A nanobody against the lectin domain of BS29-2

A tryptophan sits in a strand of the target, sharing a surface with other aromatic and aliphatic side chains and a few charged loop residues. The target is the bulb-type lectin domain of S-locus-specific glycoprotein BS29-2 from Brassica oleracea var. alboglabra, and the binder is a 116-residue nanobody. All structures and binding outcomes here come from computation, not measurement.

Target sequence: TLSSIESLKISNSRTLVSPGNVLELGFFRTPSSSRWYLGMWYKKLSERTYVWVANRDNPLSCSIGTLKISNMNLVLLDHSNKSLWSTNHTRGNERSPVVAELLANGNFVLRDSNKNDRSGFLW

Starting nanobody: QLQLVESGGGLVQAGGSMRLSCAASGSVNSIVAGWHRQAPGKQRELVAAIINGKPYYDDSVKGRFTISRDNTKNTVYLQMNSLKVEDTAVYYCARLPDPDYPLFYWGQGTQVTVSS

Predicted starting complex, target first:
Amino acid sequence: TLSSIESLKISNSRTLVSPGNVLELGFFRTPSSSRWYLGMWYKKLSERTYVWVANRDNPLSCSIGTLKISNMNLVLLDHSNKSLWSTNHTRGNERSPVVAELLANGNFVLRDSNKNDRSGFLW
Amino acid sequence: QLQLVESGGGLVQAGGSMRLSCAASGSVNSIVAGWHRQAPGKQRELVAAIINGKPYYDDSVKGRFTISRDNTKNTVYLQMNSLKVEDTAVYYCARLPDPDYPLFYWGQGTQVTVSS
């Protein structure tokens, strides 16, 4: 999981991995350019193939990027702290802690950390 | 709501063949269409998938299994040849229909049992 005080950054190569080591979510660069993306792929396949890309239309132009939770949303920030992608939900405005999780079924969700089931899903 | 229905499972002797089908309840242009399996006491694992039109296979099934898709029938197939006892599992089909939102849809599963 990714808590509200944690972040994923290009610089530390941290990823999220689903239970059973099936899916992995993290930053990647295309071989033909210096563009960076946040995406998800099957971890076990030798040819890395991306099944989801957060900032498909808004690539990071350099190797500085951060995924974190801000104001109860996931946001992807570039080197200037400009948001290139976010979950942008308005559901539930209680001051509960929020976590991001890559589930065993492959779903990437944003949930209330105090609720371990679907009732806590915000995005 | 997308519903997926697997069919074609059952009992087969080692060395035999079987074809699984997964029909979707509506017309979907999925980025991922694939098959996973879960053997007793193990975690669910990827078997084969069509990702952006290209097939991929787990190393344990390469050369024996073939995934295919019929978009006119909204159906994904898994042709399984040279079956082994270790292929015994519940096989689940999966679809990821929206490339902008990471939400997988799953079938109920179909049992495949390979006897020696």

Numbering runs sequentially along each chain, without an antibody scheme, making that tryptophan Trp52. The nanobody's CDR3 loop lies against it, while CDR2 and the framework cover target Tyr42 and Leu45. Each round alters the working design, the best so far, and only rounds that improve on it are carried forward.

Round 1. If you tried Asn52 to Arg in the binder's CDR2, what would you anticipate for binding? Prediction: a large decline. The asparagine only grazes target Tyr50, yet with arginine the nanobody cannot be placed reliably. A long, charged side chain may not fit here, though there are no dependable new contacts to confirm that.

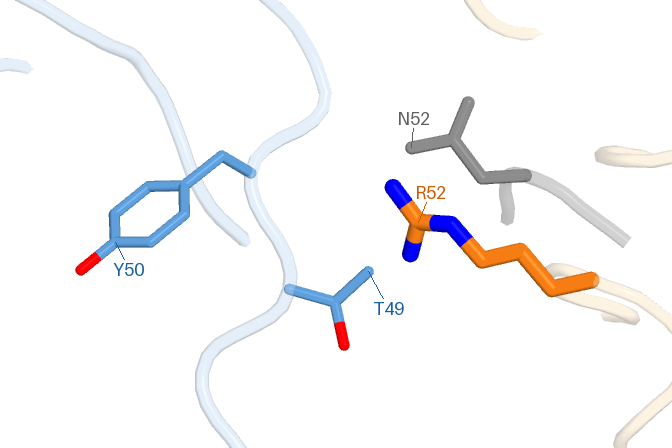
Binder Asn52 to Arg near target Thr49 and Tyr50, with the old side chain gray, the new one orange and target residues blue. In every panel, a dashed line is a polar contact in that particular model; the text follows the consensus of the predictions, so the two can differ.

Round 2. Does the variant with Ile31 to Tyr, Tyr56 to Ser and Tyr101 to Ile show enhanced affinity over the working design? Prediction: no, comparable. Binder Ser56 gives up the tyrosine's contacts with target Glu47 and Thr49, and binder Ile101 leaves target Trp123. Meanwhile binder Tyr31 settles against target Val51, and binder Glu45 gains a salt bridge to target Lys44. Gains and losses may cancel.

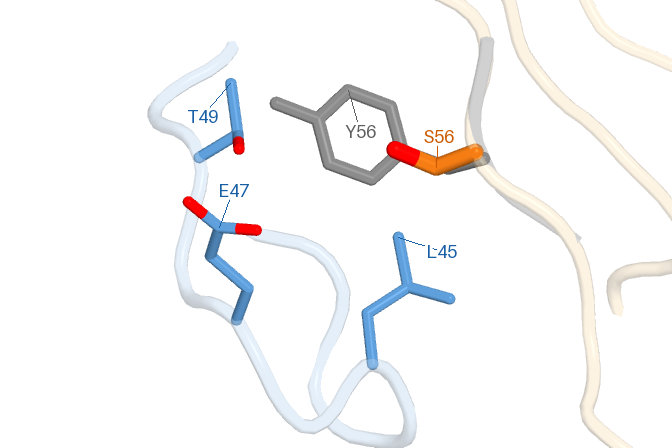
Binder Tyr56 to Ser, with target Leu45, Glu47 and Thr49.

Round 3. Do Leu96 to Ile, Pro99 to Tyr and Pro102 to Val, all in CDR3, improve binding? Prediction: no, they make it worse. Binder Ile96 still meets target Val51, and binder Tyr99 leans on target Val51 and Arg56. Binder Val102, however, lacks the proline's contact with target Trp123 and its backbone hydrogen bond to target Phe108. This round alone cannot assign the blame.

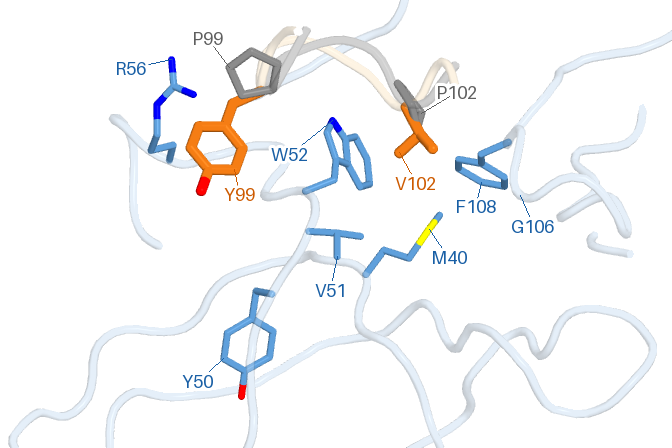
Binder Pro102 to Val and Pro99 to Tyr, with target Val51, Trp52, Arg56 and Phe108.

Round 4. What is the call on Pro102 to Val alone: keep, cut or indifferent? Prediction: cut; binding worsens. Valine holds the backbone bond to target Phe108 this time but again misses target Trp123, and neighbouring binder residues lose hydrogen bonds to target Trp52 and Arg56. Proline's rigid ring probably helps shape the loop.

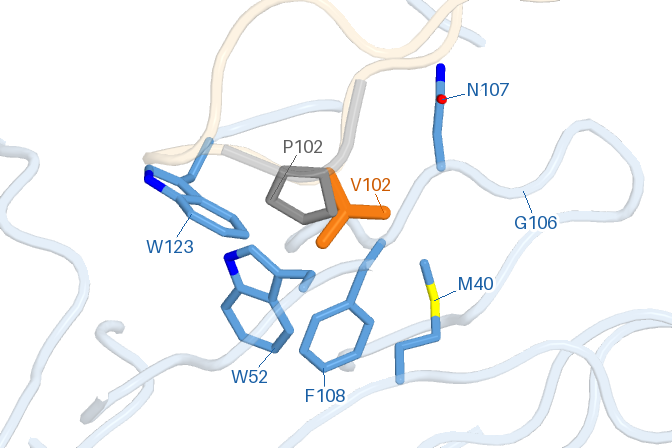
Binder Pro102 to Val, with target Met40, Trp52, Phe108 and Trp123.

Round 5. Briefly: Leu103 to Pro in CDR3, and binding? Prediction: impairs it. Either residue only brushes target Asn107, but binder Tyr101 now leaves target Trp123 and binder Pro102 loses its backbone bond to target Phe108. A second consecutive proline may bend the loop unfavorably.

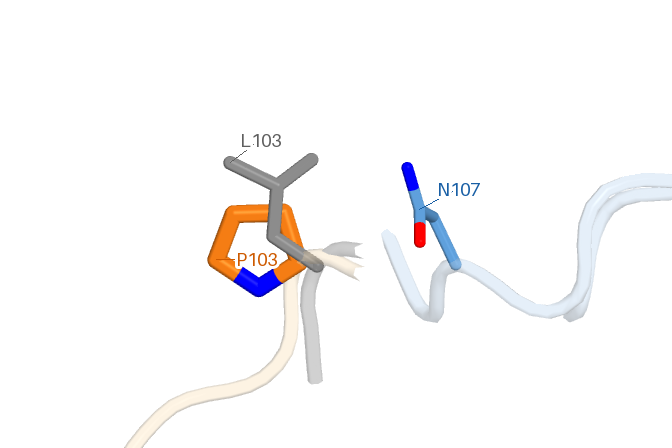
Binder Leu103 to Pro, with target Asn107.

Round 6. What would you expect from Tyr56 to Asn in the binder's CDR2? Prediction: a decline in binding. The tyrosine lies across target Leu45, Glu47 and Thr49, hydrogen bonding to the threonine. Asparagine retains only the leucine contact, probably because it is too short to span this loop.

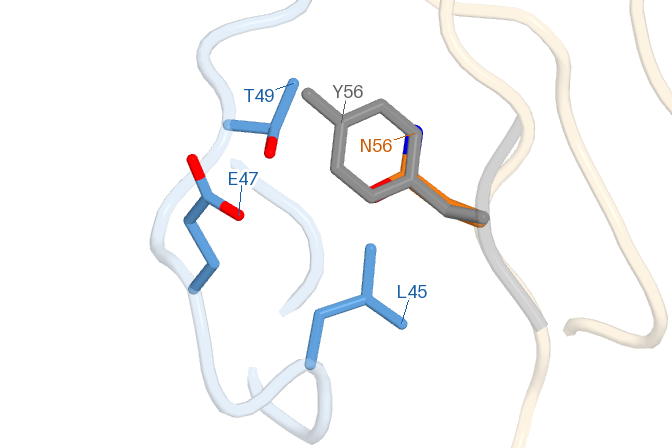
Binder Tyr56 to Asn, with target Leu45, Glu47 and Thr49.

Round 7. Does combining Pro97 to Leu, Tyr101 to Arg and Leu103 to Pro in CDR3 enhance affinity? Prediction: no, it diminishes it. Binder position 97 has no lasting contact either way, and binder Pro103 rests on target Asn107. Binder Arg101 finds no steady partner to replace target Trp123, while binder Asp100 approaches target Asp57, where like charges may repel.

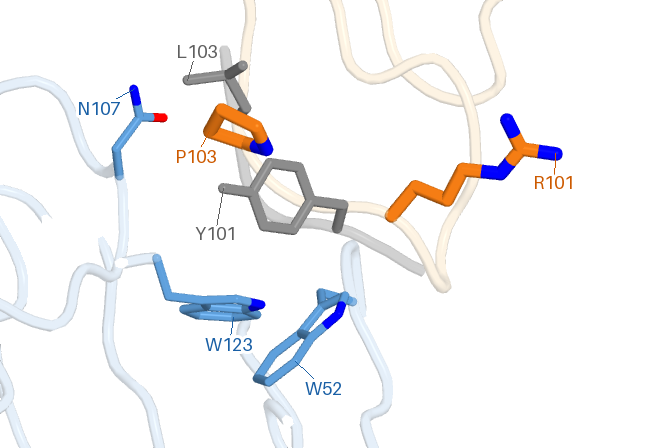
Binder Leu103 to Pro and Tyr101 to Arg, with target Trp52, Asn107 and Trp123.

Round 8. Does Tyr101 to Trp improve binding to the target? Prediction: no, it makes binding worse. Tyrosine rests against target Trp123, whereas the bulkier ring makes no stable contact here. Binder Val32 and Ile51 also lose touch with target Val51, suggesting a shift that extends beyond CDR3.

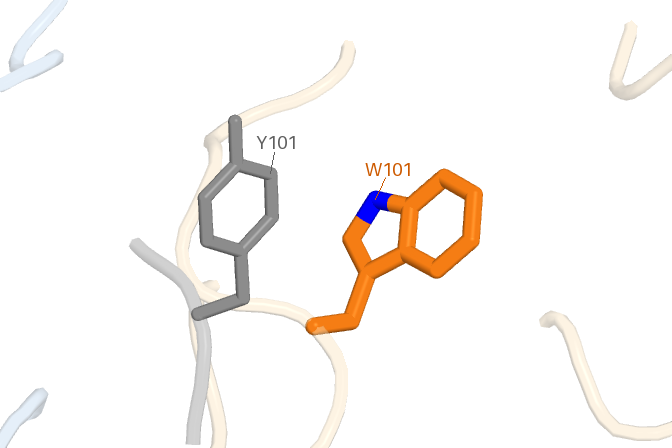
Binder Tyr101 to Trp, with the old binder overlaid on the new pose and no target residue near enough to draw.

Round 9. Keep, cut or indifferent on Ile51 to Ser in CDR2? Prediction: cut; binding worsens greatly. The isoleucine nestles among target Tyr42, Thr49 and Val51, and with serine no trustworthy arrangement emerges. A small polar group probably leaves this largely hydrophobic patch unfilled.

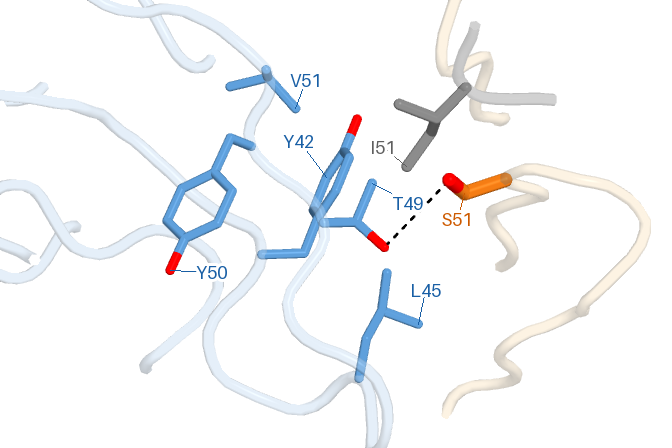
Binder Ile51 to Ser, with target Tyr42, Thr49 and Val51.

Round 10. In short: Tyr101 to Ala, and binding? Prediction: impairs it. Alanine loses target Trp123 and merely skims target Trp52, and binder Leu46 slips off target Leu45. A methyl group seems too small to stand in for the ring.

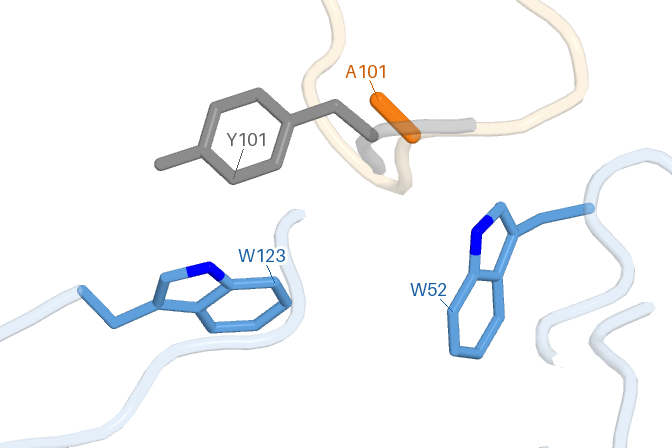
Binder Tyr101 to Ala, with target Trp52 and Trp123.

Round 11. If you tried Pro102 to Trp in the binder, how would binding respond? Prediction: a decline. The new ring still reaches target Trp52 and Trp123 but loses both the packing and the backbone bond with target Phe108. As with valine, hydrophobic character appears to be no substitute for proline's shape.

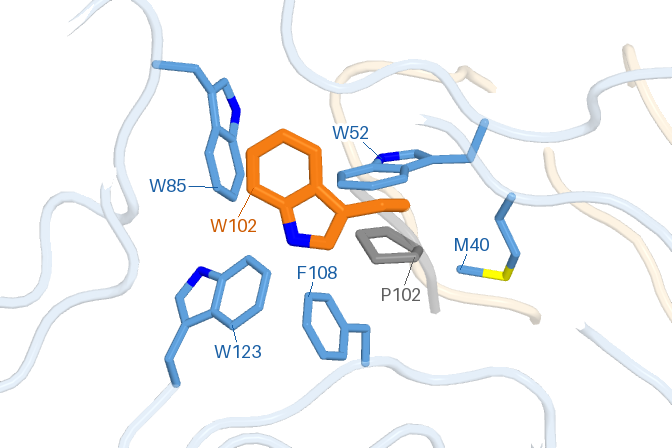
Binder Pro102 to Trp, with target Trp52, Phe108 and Trp123.

Round 12. Does Ile31 to Met in CDR1 give higher affinity than the working design? Prediction: no, far lower. Isoleucine makes only glancing contact with target Val51, and the methionine variant has no dependable placement. The contacts do not explain so large a loss.

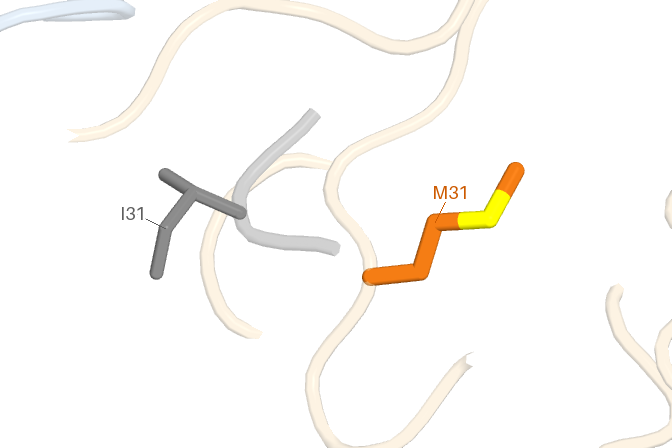
Binder Ile31 to Met, with the old binder overlaid on the new pose and no target residue near enough to draw.

Round 13. Does Tyr56 to His improve binding? Prediction: no, it makes binding worse. Histidine stays against target Leu45 and Thr49 but drops the hydrogen bond. Target Glu47 loses both the ring contact and its salt bridge with binder Lys54, so the smaller ring seems to cover this loop less fully.

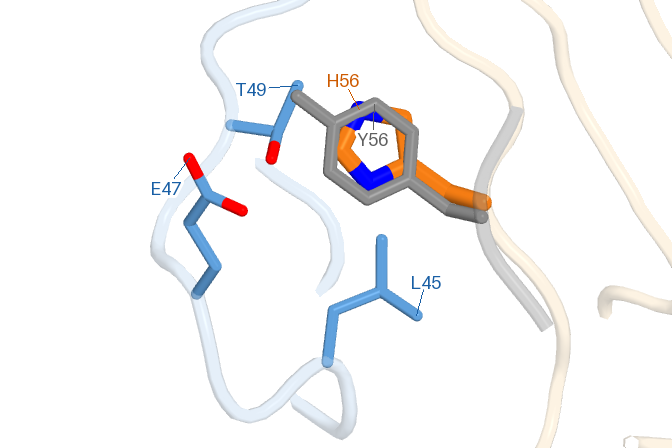
Binder Tyr56 to His, with target Leu45, Glu47 and Thr49.

Round 14. What is the call on Phe104 to Trp in CDR3: keep, cut or indifferent? Prediction: keep; binding improves. Tryptophan preserves the contacts with target Leu23, Gly106 and Asn107 and extends to target Tyr42. Its ring NH, which phenylalanine lacks, donates a hydrogen bond to the backbone of target Gly106, a plausible source of the gain. Trp104 enters the working design.

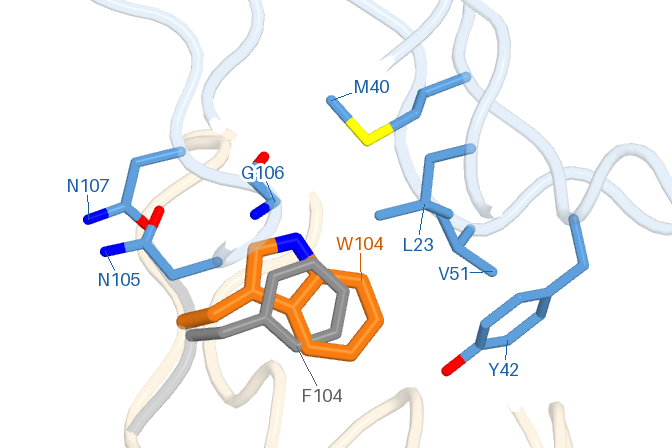
Binder Phe104 to Trp, with target Leu23, Tyr42, Gly106 and Asn107.

Round 15. Briefly: Tyr101 to Arg, and binding? Prediction: improves it. Arginine lies against target Trp123 as tyrosine does, and adds hydrogen bonds to the backbones of target Phe108 and Trp123. The same residue finds no partner in round 7, so its benefit probably depends on the surrounding loop. The working design now carries Arg101 and Trp104.

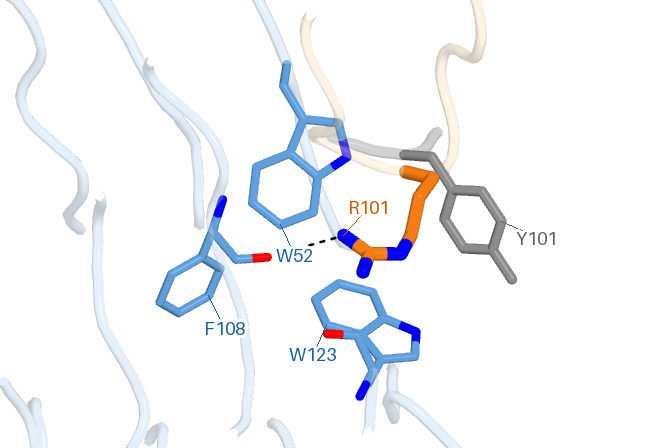
Binder Tyr101 to Arg, with target Trp52, Phe108 and Trp123.

Round 16. What would you anticipate from Trp104 to Phe in this binder? Prediction: a decline in binding. Phenylalanine keeps target Leu23 but forfeits the hydrogen bond to target Gly106 and the contact that tryptophan now makes with target Val51. This supports the reading of round 14.

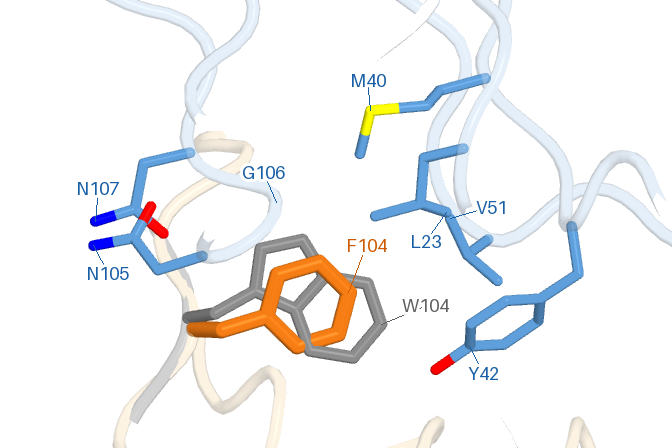
Binder Trp104 to Phe, with target Leu23, Val51, Gly106 and Asn107.

Round 17. Does the Arg101 to Trp variant show enhanced affinity over the working design? Prediction: no, diminished. Tryptophan does meet target Trp123 this time, but arginine's hydrogen bonds vanish, as does the backbone bond between binder Pro102 and target Phe108. Ring contact alone apparently cannot compensate.

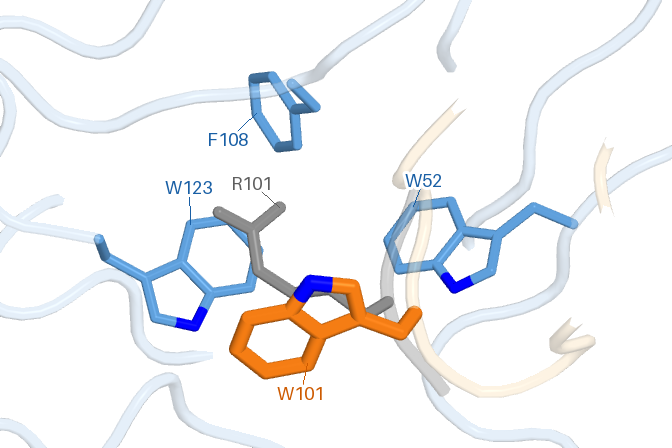
Binder Arg101 to Trp, with target Trp52, Phe108 and Trp123.

Round 18. Do Tyr56 to His, Leu103 to Arg and Trp104 to Phe together improve binding? Prediction: yes, slightly. Binder His56 and Phe104 give up hydrogen bonds to target Thr49 and Gly106 respectively, and binder Arg103, like leucine, hardly reaches target Asn107. Binder Ile31 sits more firmly on target Val51, but the contacts do not really account for the gain. His56 and Phe104 each fare worse alone and Arg103 is never tried alone, so none can take the credit. All three are carried forward.

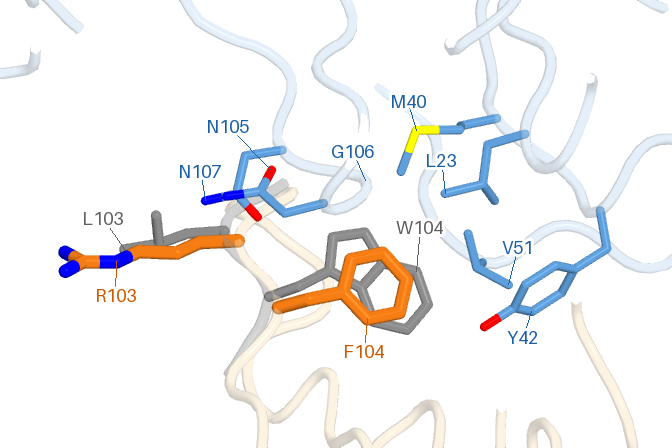
Binder Trp104 to Phe and Leu103 to Arg, with target Leu23, Gly106 and Asn107.

The best design overall therefore differs from the start by Tyr56 to His, Tyr101 to Arg and Leu103 to Arg. It is predicted to bind far better than the starting nanobody, and its interface is modelled with confidence.

Final nanobody: QLQLVESGGGLVQAGGSMRLSCAASGSVNSIVAGWHRQAPGKQRELVAAIINGKPHYDDSVKGRFTISRDNTKNTVYLQMNSLKVEDTAVYYCARLPDPDRPRFYWGQGTQVTVSS

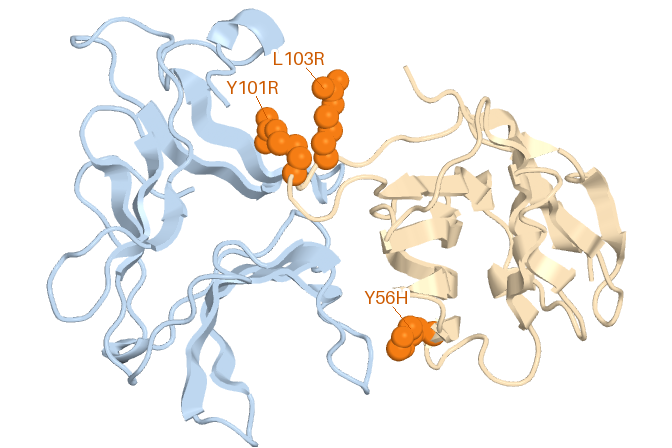
The final complex, with the target pale blue, the binder pale orange and side chains that differ from the start as orange spheres.

The predictions favor a binder that covers two hydrophobic patches. Around target Tyr42 and Val51, they favor nonpolar Ile51 in the binder, supported by the untested framework residues His36 and Leu46. Around target Trp52, Phe108 and Trp123, they favor the binder's rigid Pro102 beside a long hydrogen bond donor, Arg101. Binder positions 56 and 104 suit aromatic rings: tyrosine and tryptophan respectively win the single comparisons, although histidine and phenylalanine serve in combination with Arg103.

As single replacements in the binder, the predictions argue against serine at 51, asparagine at 56, alanine or tryptophan at 101, valine or tryptophan at 102, and proline at 103. They also call for care at binder positions that scarcely meet the target, since methionine at 31 and arginine at 52 bring some of the largest predicted losses.